Mutating a minibinder against a bacterial MazG-like domain

The target is a bacterial NTP pyrophosphohydrolase MazG-like domain-containing protein: MNKKTVSINELIKVCYAIARSKGWWDRRRSDAELIALMHSELSEALEALREHKPKEELAEELADCCIRIFDYCGRKKIDLERAILKKIEKNKNRPYRHGNKKY

The starting design is an 80-residue minibinder: DEERERRKSMTVIAFNYRRRVFITFLRVLRAMIRKWRASAGSAKEKELREDVESAIRGAVLLLSNLLKSVGYLIEVALED

The site is a helical stretch of the target from Ala32 to Glu51, flanked by loop residues Arg27 to Ser30 at one end and His52 at the other. The binder meets it with two helices. Every structure and binding outcome here comes from computation, and none from experiment. Each design mutates the running best, initially the starting design, and its mutations are kept only if predicted binding improves.

The first design makes L62E in the binder's second helix. On this prediction, the mutation would make binding much weaker. Leu62 packs against the target's Ala36, and with glutamate there the complex has no reliable pose. A plausible reason is that a carboxylate pays to shed its water and gains nothing from an alanine methyl group.

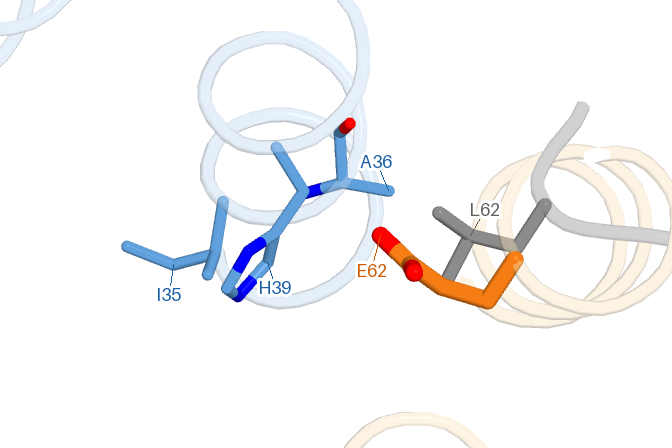
L62E near the target's Ile35, Ala36 and His39, with the old side chain gray, the new one orange and target residues blue. These views use one predicted model apiece and draw its polar contacts as dashes; some don't hold up in repeat predictions, and the text doesn't count them.

For the variant with D51R and R57L, both in the second helix, the modelled interface binds far worse. Asp51 forms a salt bridge with the target's Arg28. The binder's Arg57 bridges to the target's Glu33 and hydrogen-bonds to the Arg28 backbone, despite lying near the like-charged Arg27. The variant's placement is uncertain. Either mutation could be responsible, since one sets a positive charge against Arg28 and the other removes a polar anchor.

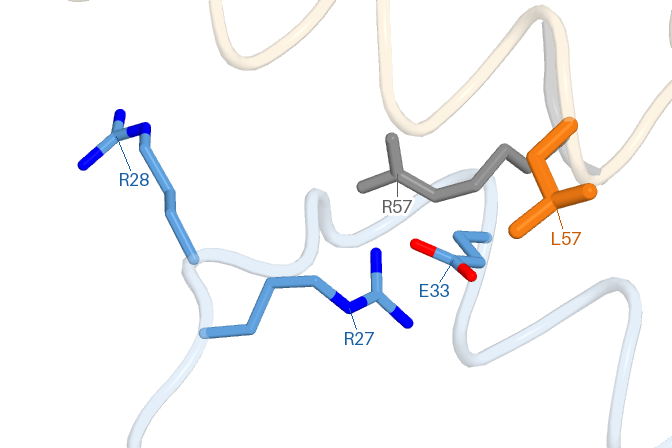
R57L, overlaid on the earlier pose, with the target's Arg27, Arg28 and Glu33.

In simulations of the complex, the variant with M32N and A55N binds about as favorably as the running best. The binder's Met32 and Ala55 only graze the target's Ser30 and Ala32. Asn32 makes no lasting contact, while Asn55 gains a hydrogen bond to Ser30. Elsewhere, contacts slip, including the salt bridge from the binder's Arg7 to the target's Glu51, so gains and losses may cancel. Neither mutation is kept.

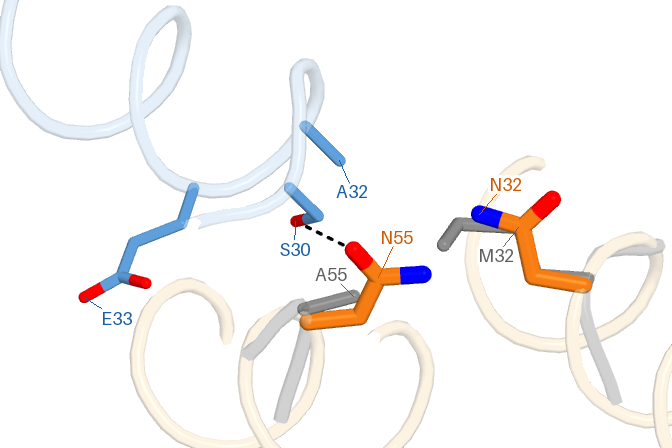
A55N and M32N with the target's Ser30, Ala32 and Glu33.

After A14L, in the first helix, the binder is expected to gain affinity over the running best. Ala14 touches only the target's Leu46, whereas leucine reaches both Leu46 and Glu47. The larger nonpolar side chain probably fills spare room along the target helix. That appears to outweigh losing the Arg7 salt bridge and a hydrogen bond from the binder's Arg18 to the backbone of the target's Ser43. A14L is carried forward.

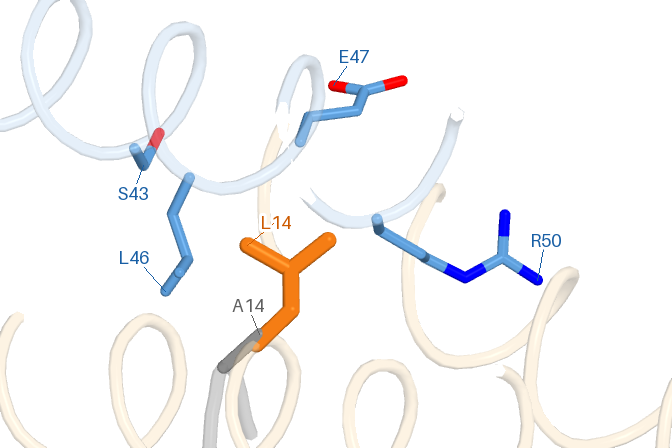
A14L with the target's Ser43, Leu46, Glu47 and Arg50.

Benchmarked against the running best, the variant with F25Y and N65E ranks higher for predicted binding. Tyr25, in the first helix, packs on the target's Ala32 and Ala36 just as phenylalanine does. In the second helix, Asn65 hydrogen-bonds to the target's Ser40, and the longer Glu65 keeps that bond, packs against Ser40 and reaches Ser43 too. The Arg7 salt bridge also returns. The added bonding may offset Glu65's closeness to the target's like-charged Glu44, though the two mutations cannot be credited separately. Both are kept.

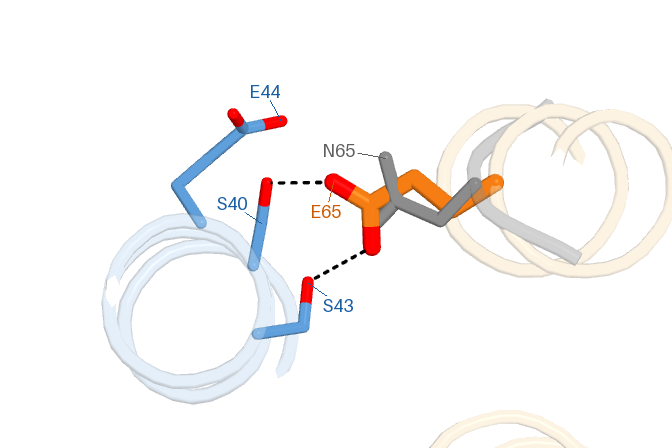
N65E with the target's Ser40, Ser43 and Glu44.

Pairing L14F with A55W sharply weakens predicted binding. Leu14 lies against the target's Leu46 and Glu47, and Ala55 sits at the fringe near Ser30 and Ala32. The model cannot place this variant with confidence. Both mutations introduce bulky, rigid rings, so crowding at either position is a reasonable guess.

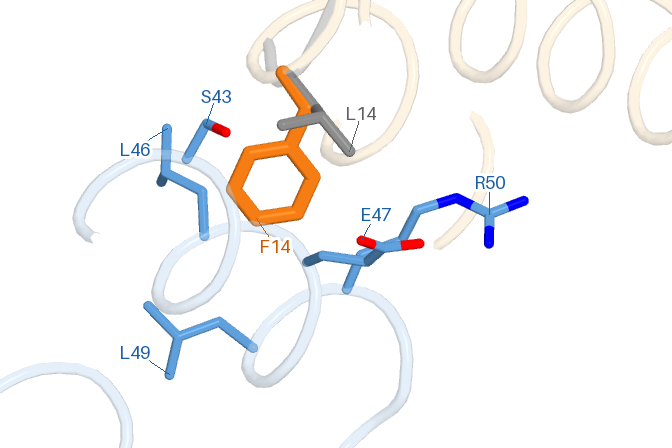
L14F, overlaid on the earlier pose, with the target's Ser43, Leu46, Glu47, Leu49 and Arg50.

On the next prediction, E65N with Y72Q would make binding much weaker. Glu65 bonds to the target's Ser40 and Ser43, while Tyr72, further along the second helix, hydrogen-bonds to the target's Glu47 and packs on Glu47 and Arg50. No dependable pose emerges. Earlier designs dock with Asn65, which casts suspicion on the loss of the tyrosine ring without isolating it.

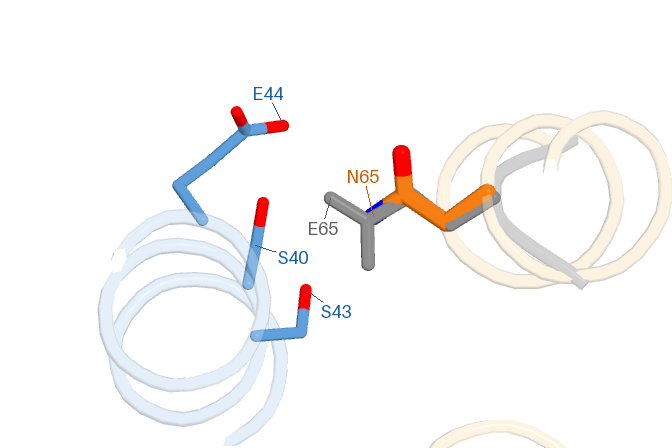
E65N, overlaid on the earlier pose, with the target's Ser40, Ser43 and Glu44.

For the variant with R7K and L14E, the computed interface binds far worse. Arg7 pairs with the target's Glu51, and Leu14 covers Leu46 and Glu47. The variant finds no settled position. Lysine preserves the charge at 7, so the likelier cause is Glu14, which would replace nonpolar packing with a negative charge beside the target's Glu47.

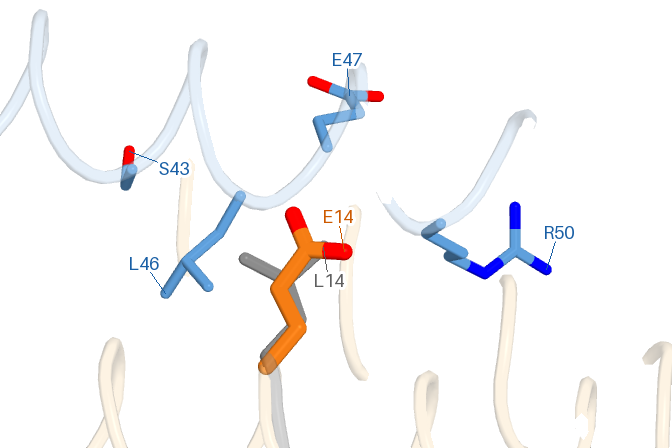
L14E, overlaid on the earlier pose, with the target's Ser43, Leu46, Glu47 and Arg50.

In simulation, the variant with E3Q and R7Y binds much less favorably than the running best. Near the start of the first helix, Glu3 hydrogen-bonds to the target's His52, and Arg7 bridges to Glu51 while lying close to Arg50. Both charges disappear, and the docking becomes unreliable. Glutamine can still hydrogen-bond and the Arg7 bridge is dispensable in other designs, so the contacts do not explain so large a drop.

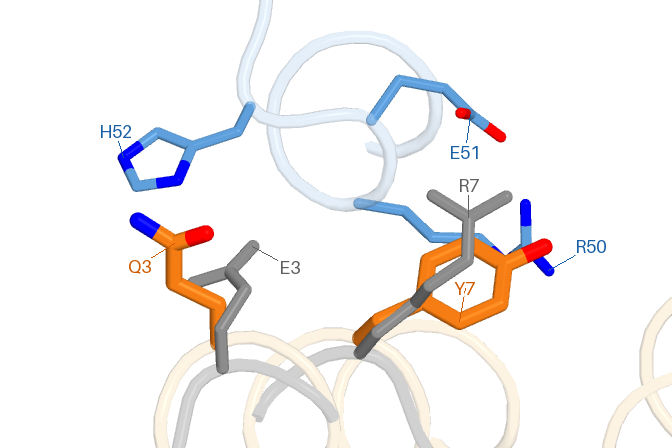
R7Y and E3Q, overlaid on the earlier pose, with the target's Arg50, Glu51 and His52.

After T11S and Y72D, the binder is expected to lose much of its affinity relative to the running best. Thr11 hydrogen-bonds to the target's Arg50, and Tyr72 rests on Arg50 and Glu47. The model offers no trustworthy complex. Serine retains a hydroxyl, whereas aspartate removes the ring and brings a negative charge toward Glu47, making Y72D the more probable cause.

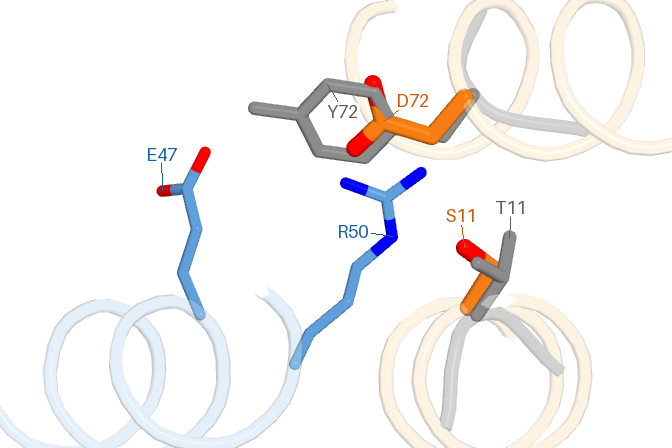
Y72D and T11S, overlaid on the earlier pose, with the target's Glu47 and Arg50.

Set against the running best, the variant with E3D and S54A ranks lower for predicted binding. The shorter Asp3 loses the hydrogen bond to the target's His52 and only brushes it. In the second helix, Ala54 still packs on the target's Arg29 and Ser30 but cannot make serine's hydrogen bonds to Ser30 and Glu33. Some new packing appears along the first helix, apparently too little to repay the lost polar contacts.

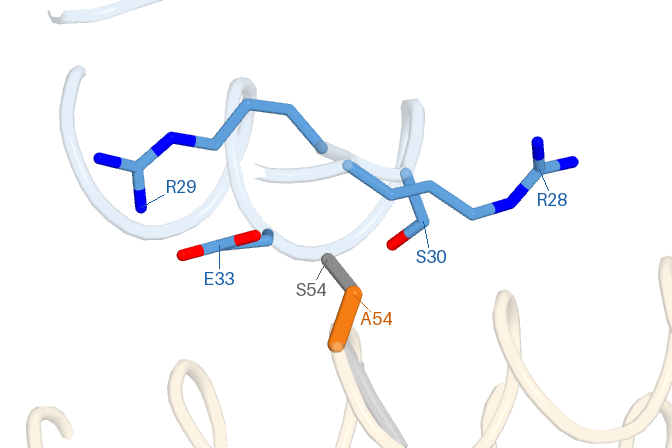
S54A with the target's Arg28, Arg29, Ser30 and Glu33.

Combining R6I and M10I greatly weakens modelled binding. The binder's Arg6 packs on the target's His52 and hydrogen-bonds to it and to the backbone of Leu49 and Arg50. Met10, a helical turn away, packs on Leu49 and Arg50. The variant has no convincing pose. Isoleucine is shorter and branches near the backbone, so it may lack the reach for either role, and its side chain cannot hydrogen-bond.

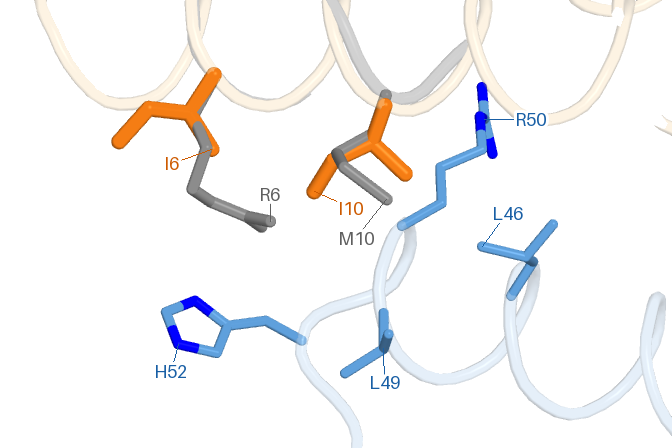
R6I and M10I, overlaid on the earlier pose, with the target's Leu46, Leu49, Arg50 and His52.

On this prediction, E65Q alone would make binding much weaker. Glu65 bonds to the target's Ser40 and Ser43, and with glutamine the binder's position becomes doubtful. A carboxylate may accept hydrogen bonds from the serines better than an amide does. Yet glutamine should ease repulsion from the target's Glu44, and earlier designs tolerate neutral Asn65, so the size of the loss is unexplained.

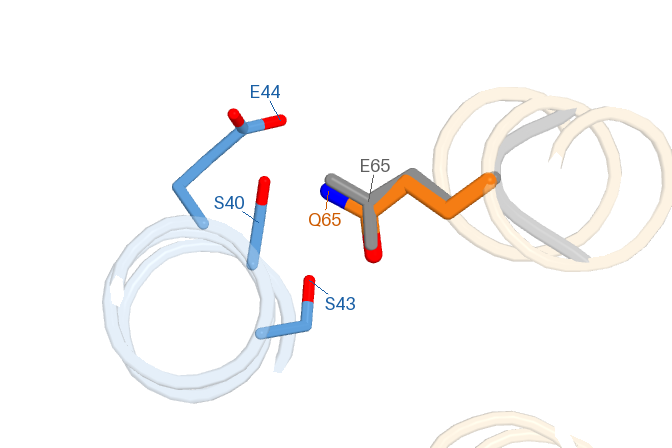
E65Q, overlaid on the earlier pose, with the target's Ser40, Ser43 and Glu44.

For the variant with R6Y and T11S, the modelled interface binds about the same. Tyr6 retains arginine's hydrogen bond to the backbone of the target's Leu49 and packs on Arg50 and His52, perhaps making up for the bonds it drops. Ser11 bonds to Arg50 as threonine does, which supports blaming Y72D in the earlier pairing. The Arg7 salt bridge lapses again. The running best stays as it is.

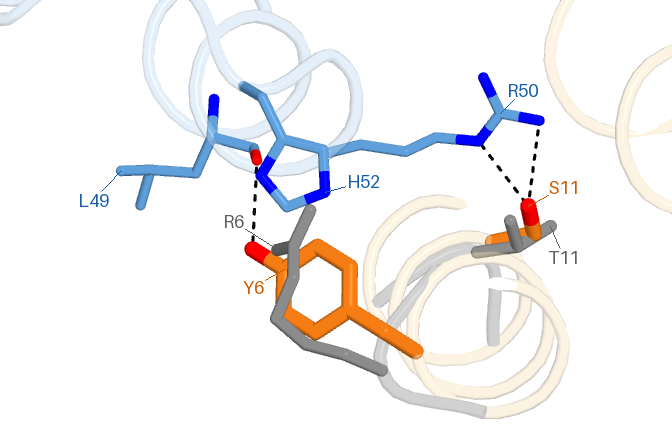
R6Y and T11S with the target's Leu49, Arg50 and His52.

In simulations, the variant with Y25K and L62W binds far less favorably than the running best. Tyr25 and Leu62 converge from the binder's two helices on the target's Ala36, with Tyr25 also covering Ala32. The resulting pose is too uncertain to interpret. Lysine would bring charge to this nonpolar patch and tryptophan could overfill it, and either might suffice.

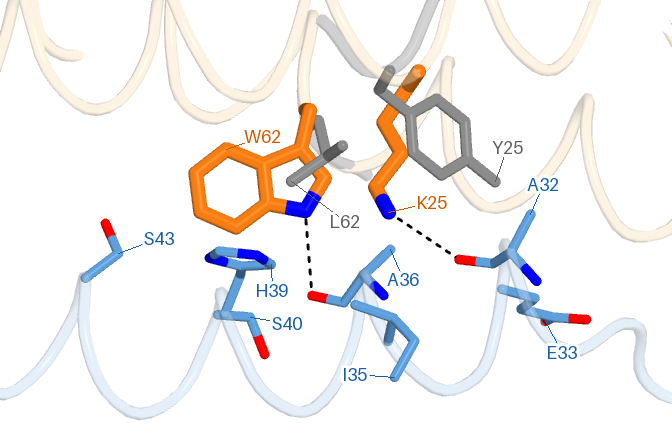
L62W and Y25K with the target's Ala32, Glu33, Ile35, Ala36, His39, Ser40 and Ser43.

After Y25F and Y72F, the binder is predicted to show a large loss in affinity. Each mutation removes only a hydroxyl, yet no firm pose remains. Phe25 packs on the target's Ala32 and Ala36 in earlier designs, as Tyr25 does, while Tyr72 hydrogen-bonds to the target's Glu47. Losing that bond is the more visible explanation, although a contribution from position 25 cannot be excluded.

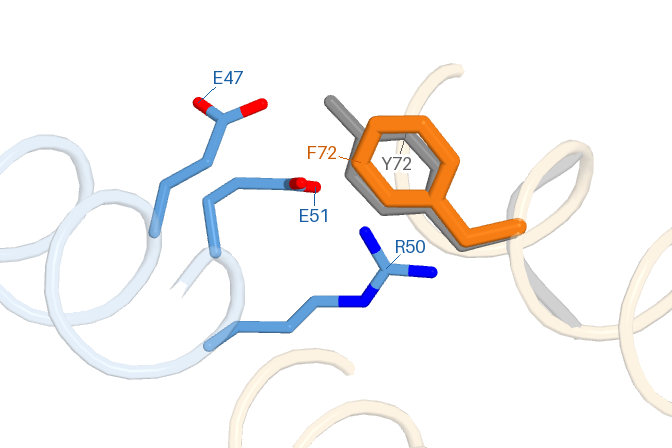
Y72F, overlaid on the earlier pose, with the target's Glu47, Arg50 and Glu51.

Compared with the running best, the variant with A55P and L62A ranks far lower for computed binding. Ala55 makes only glancing contact with the target, but proline there could distort the second helix. Alanine at 62 would give up much of leucine's packing on the target's Ala36. The model settles on no clear arrangement, and the two effects cannot be separated.

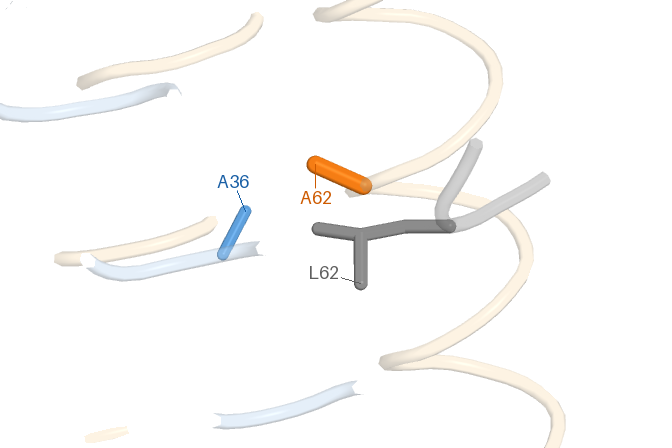
L62A with the target's Ala36.

Together, V60I and K68R in the second helix strengthen predicted binding. Neither valine nor isoleucine at 60 holds a contact with the target. In the running best, Lys68 bridges only to the target's Glu47, whereas Arg68 bridges to both Glu44 and Glu47. Arginine's broad guanidinium group suits neighboring carboxylates and probably drives the gain, though an indirect effect of Ile60 is possible. Both mutations are kept, even with Arg6 losing its bonds to the target backbone.

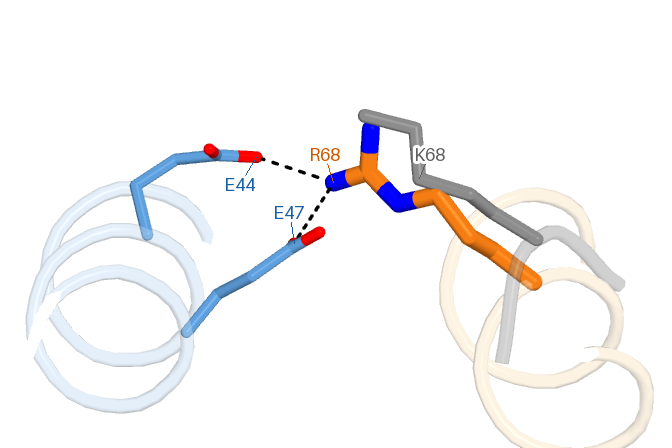
K68R with the target's Glu44 and Glu47.

The overall best design carries A14L, F25Y, V60I, N65E and K68R. It has a confidently modelled interface and is predicted to bind far better than the starting design.

Its sequence is: DEERERRKSMTVILFNYRRRVFITYLRVLRAMIRKWRASAGSAKEKELREDVESAIRGAILLLSELLRSVGYLIEVALED

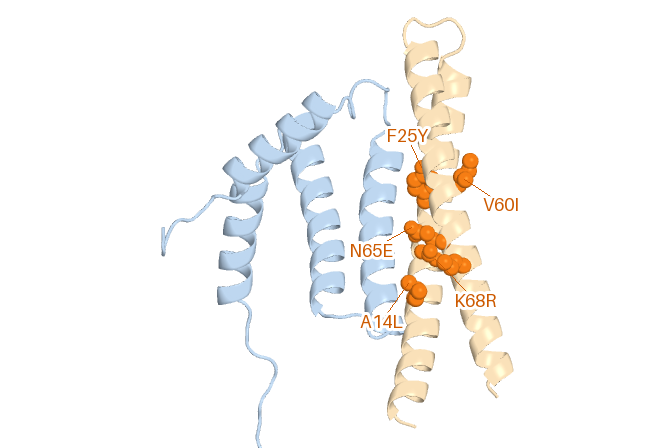
The whole final complex, with the target pale blue, the binder pale orange and side chains that differ from the start as orange spheres.

Against this target, the predictions favor well-sized nonpolar side chains along the target helix. Leucine at binder position 14 covers the target's Leu46, with the binder's Met10 nearby on Leu49 and Arg50. An aromatic ring at 25 and leucine at 62 cover the patch formed by the target's Ala32 and Ala36.

Around this packing, the predictions favor matched polar groups: glutamate at 65 for the target's Ser40 and Ser43, arginine at 68 for Glu44 and Glu47, and tyrosine at 72, with both ring and hydroxyl, for Glu47 and Arg50. At the ends of the site, the best design keeps Asp51 against the target's Arg28, Ser54 against Ser30 and Glu33, and Glu3 and Arg6 against His52. Tyrosine at 6 with serine at 11 is tolerated, as are asparagines at 32 and 55.

The predictions disfavor charge at binder positions 14, 25 and 62, larger rings at 14 and 62, tryptophan or proline at 55, glutamine at 65 and any tested replacement of Tyr72. Only L62E and E65Q are shown to be harmful on their own in the model, and the other cautions are inferred from paired mutations.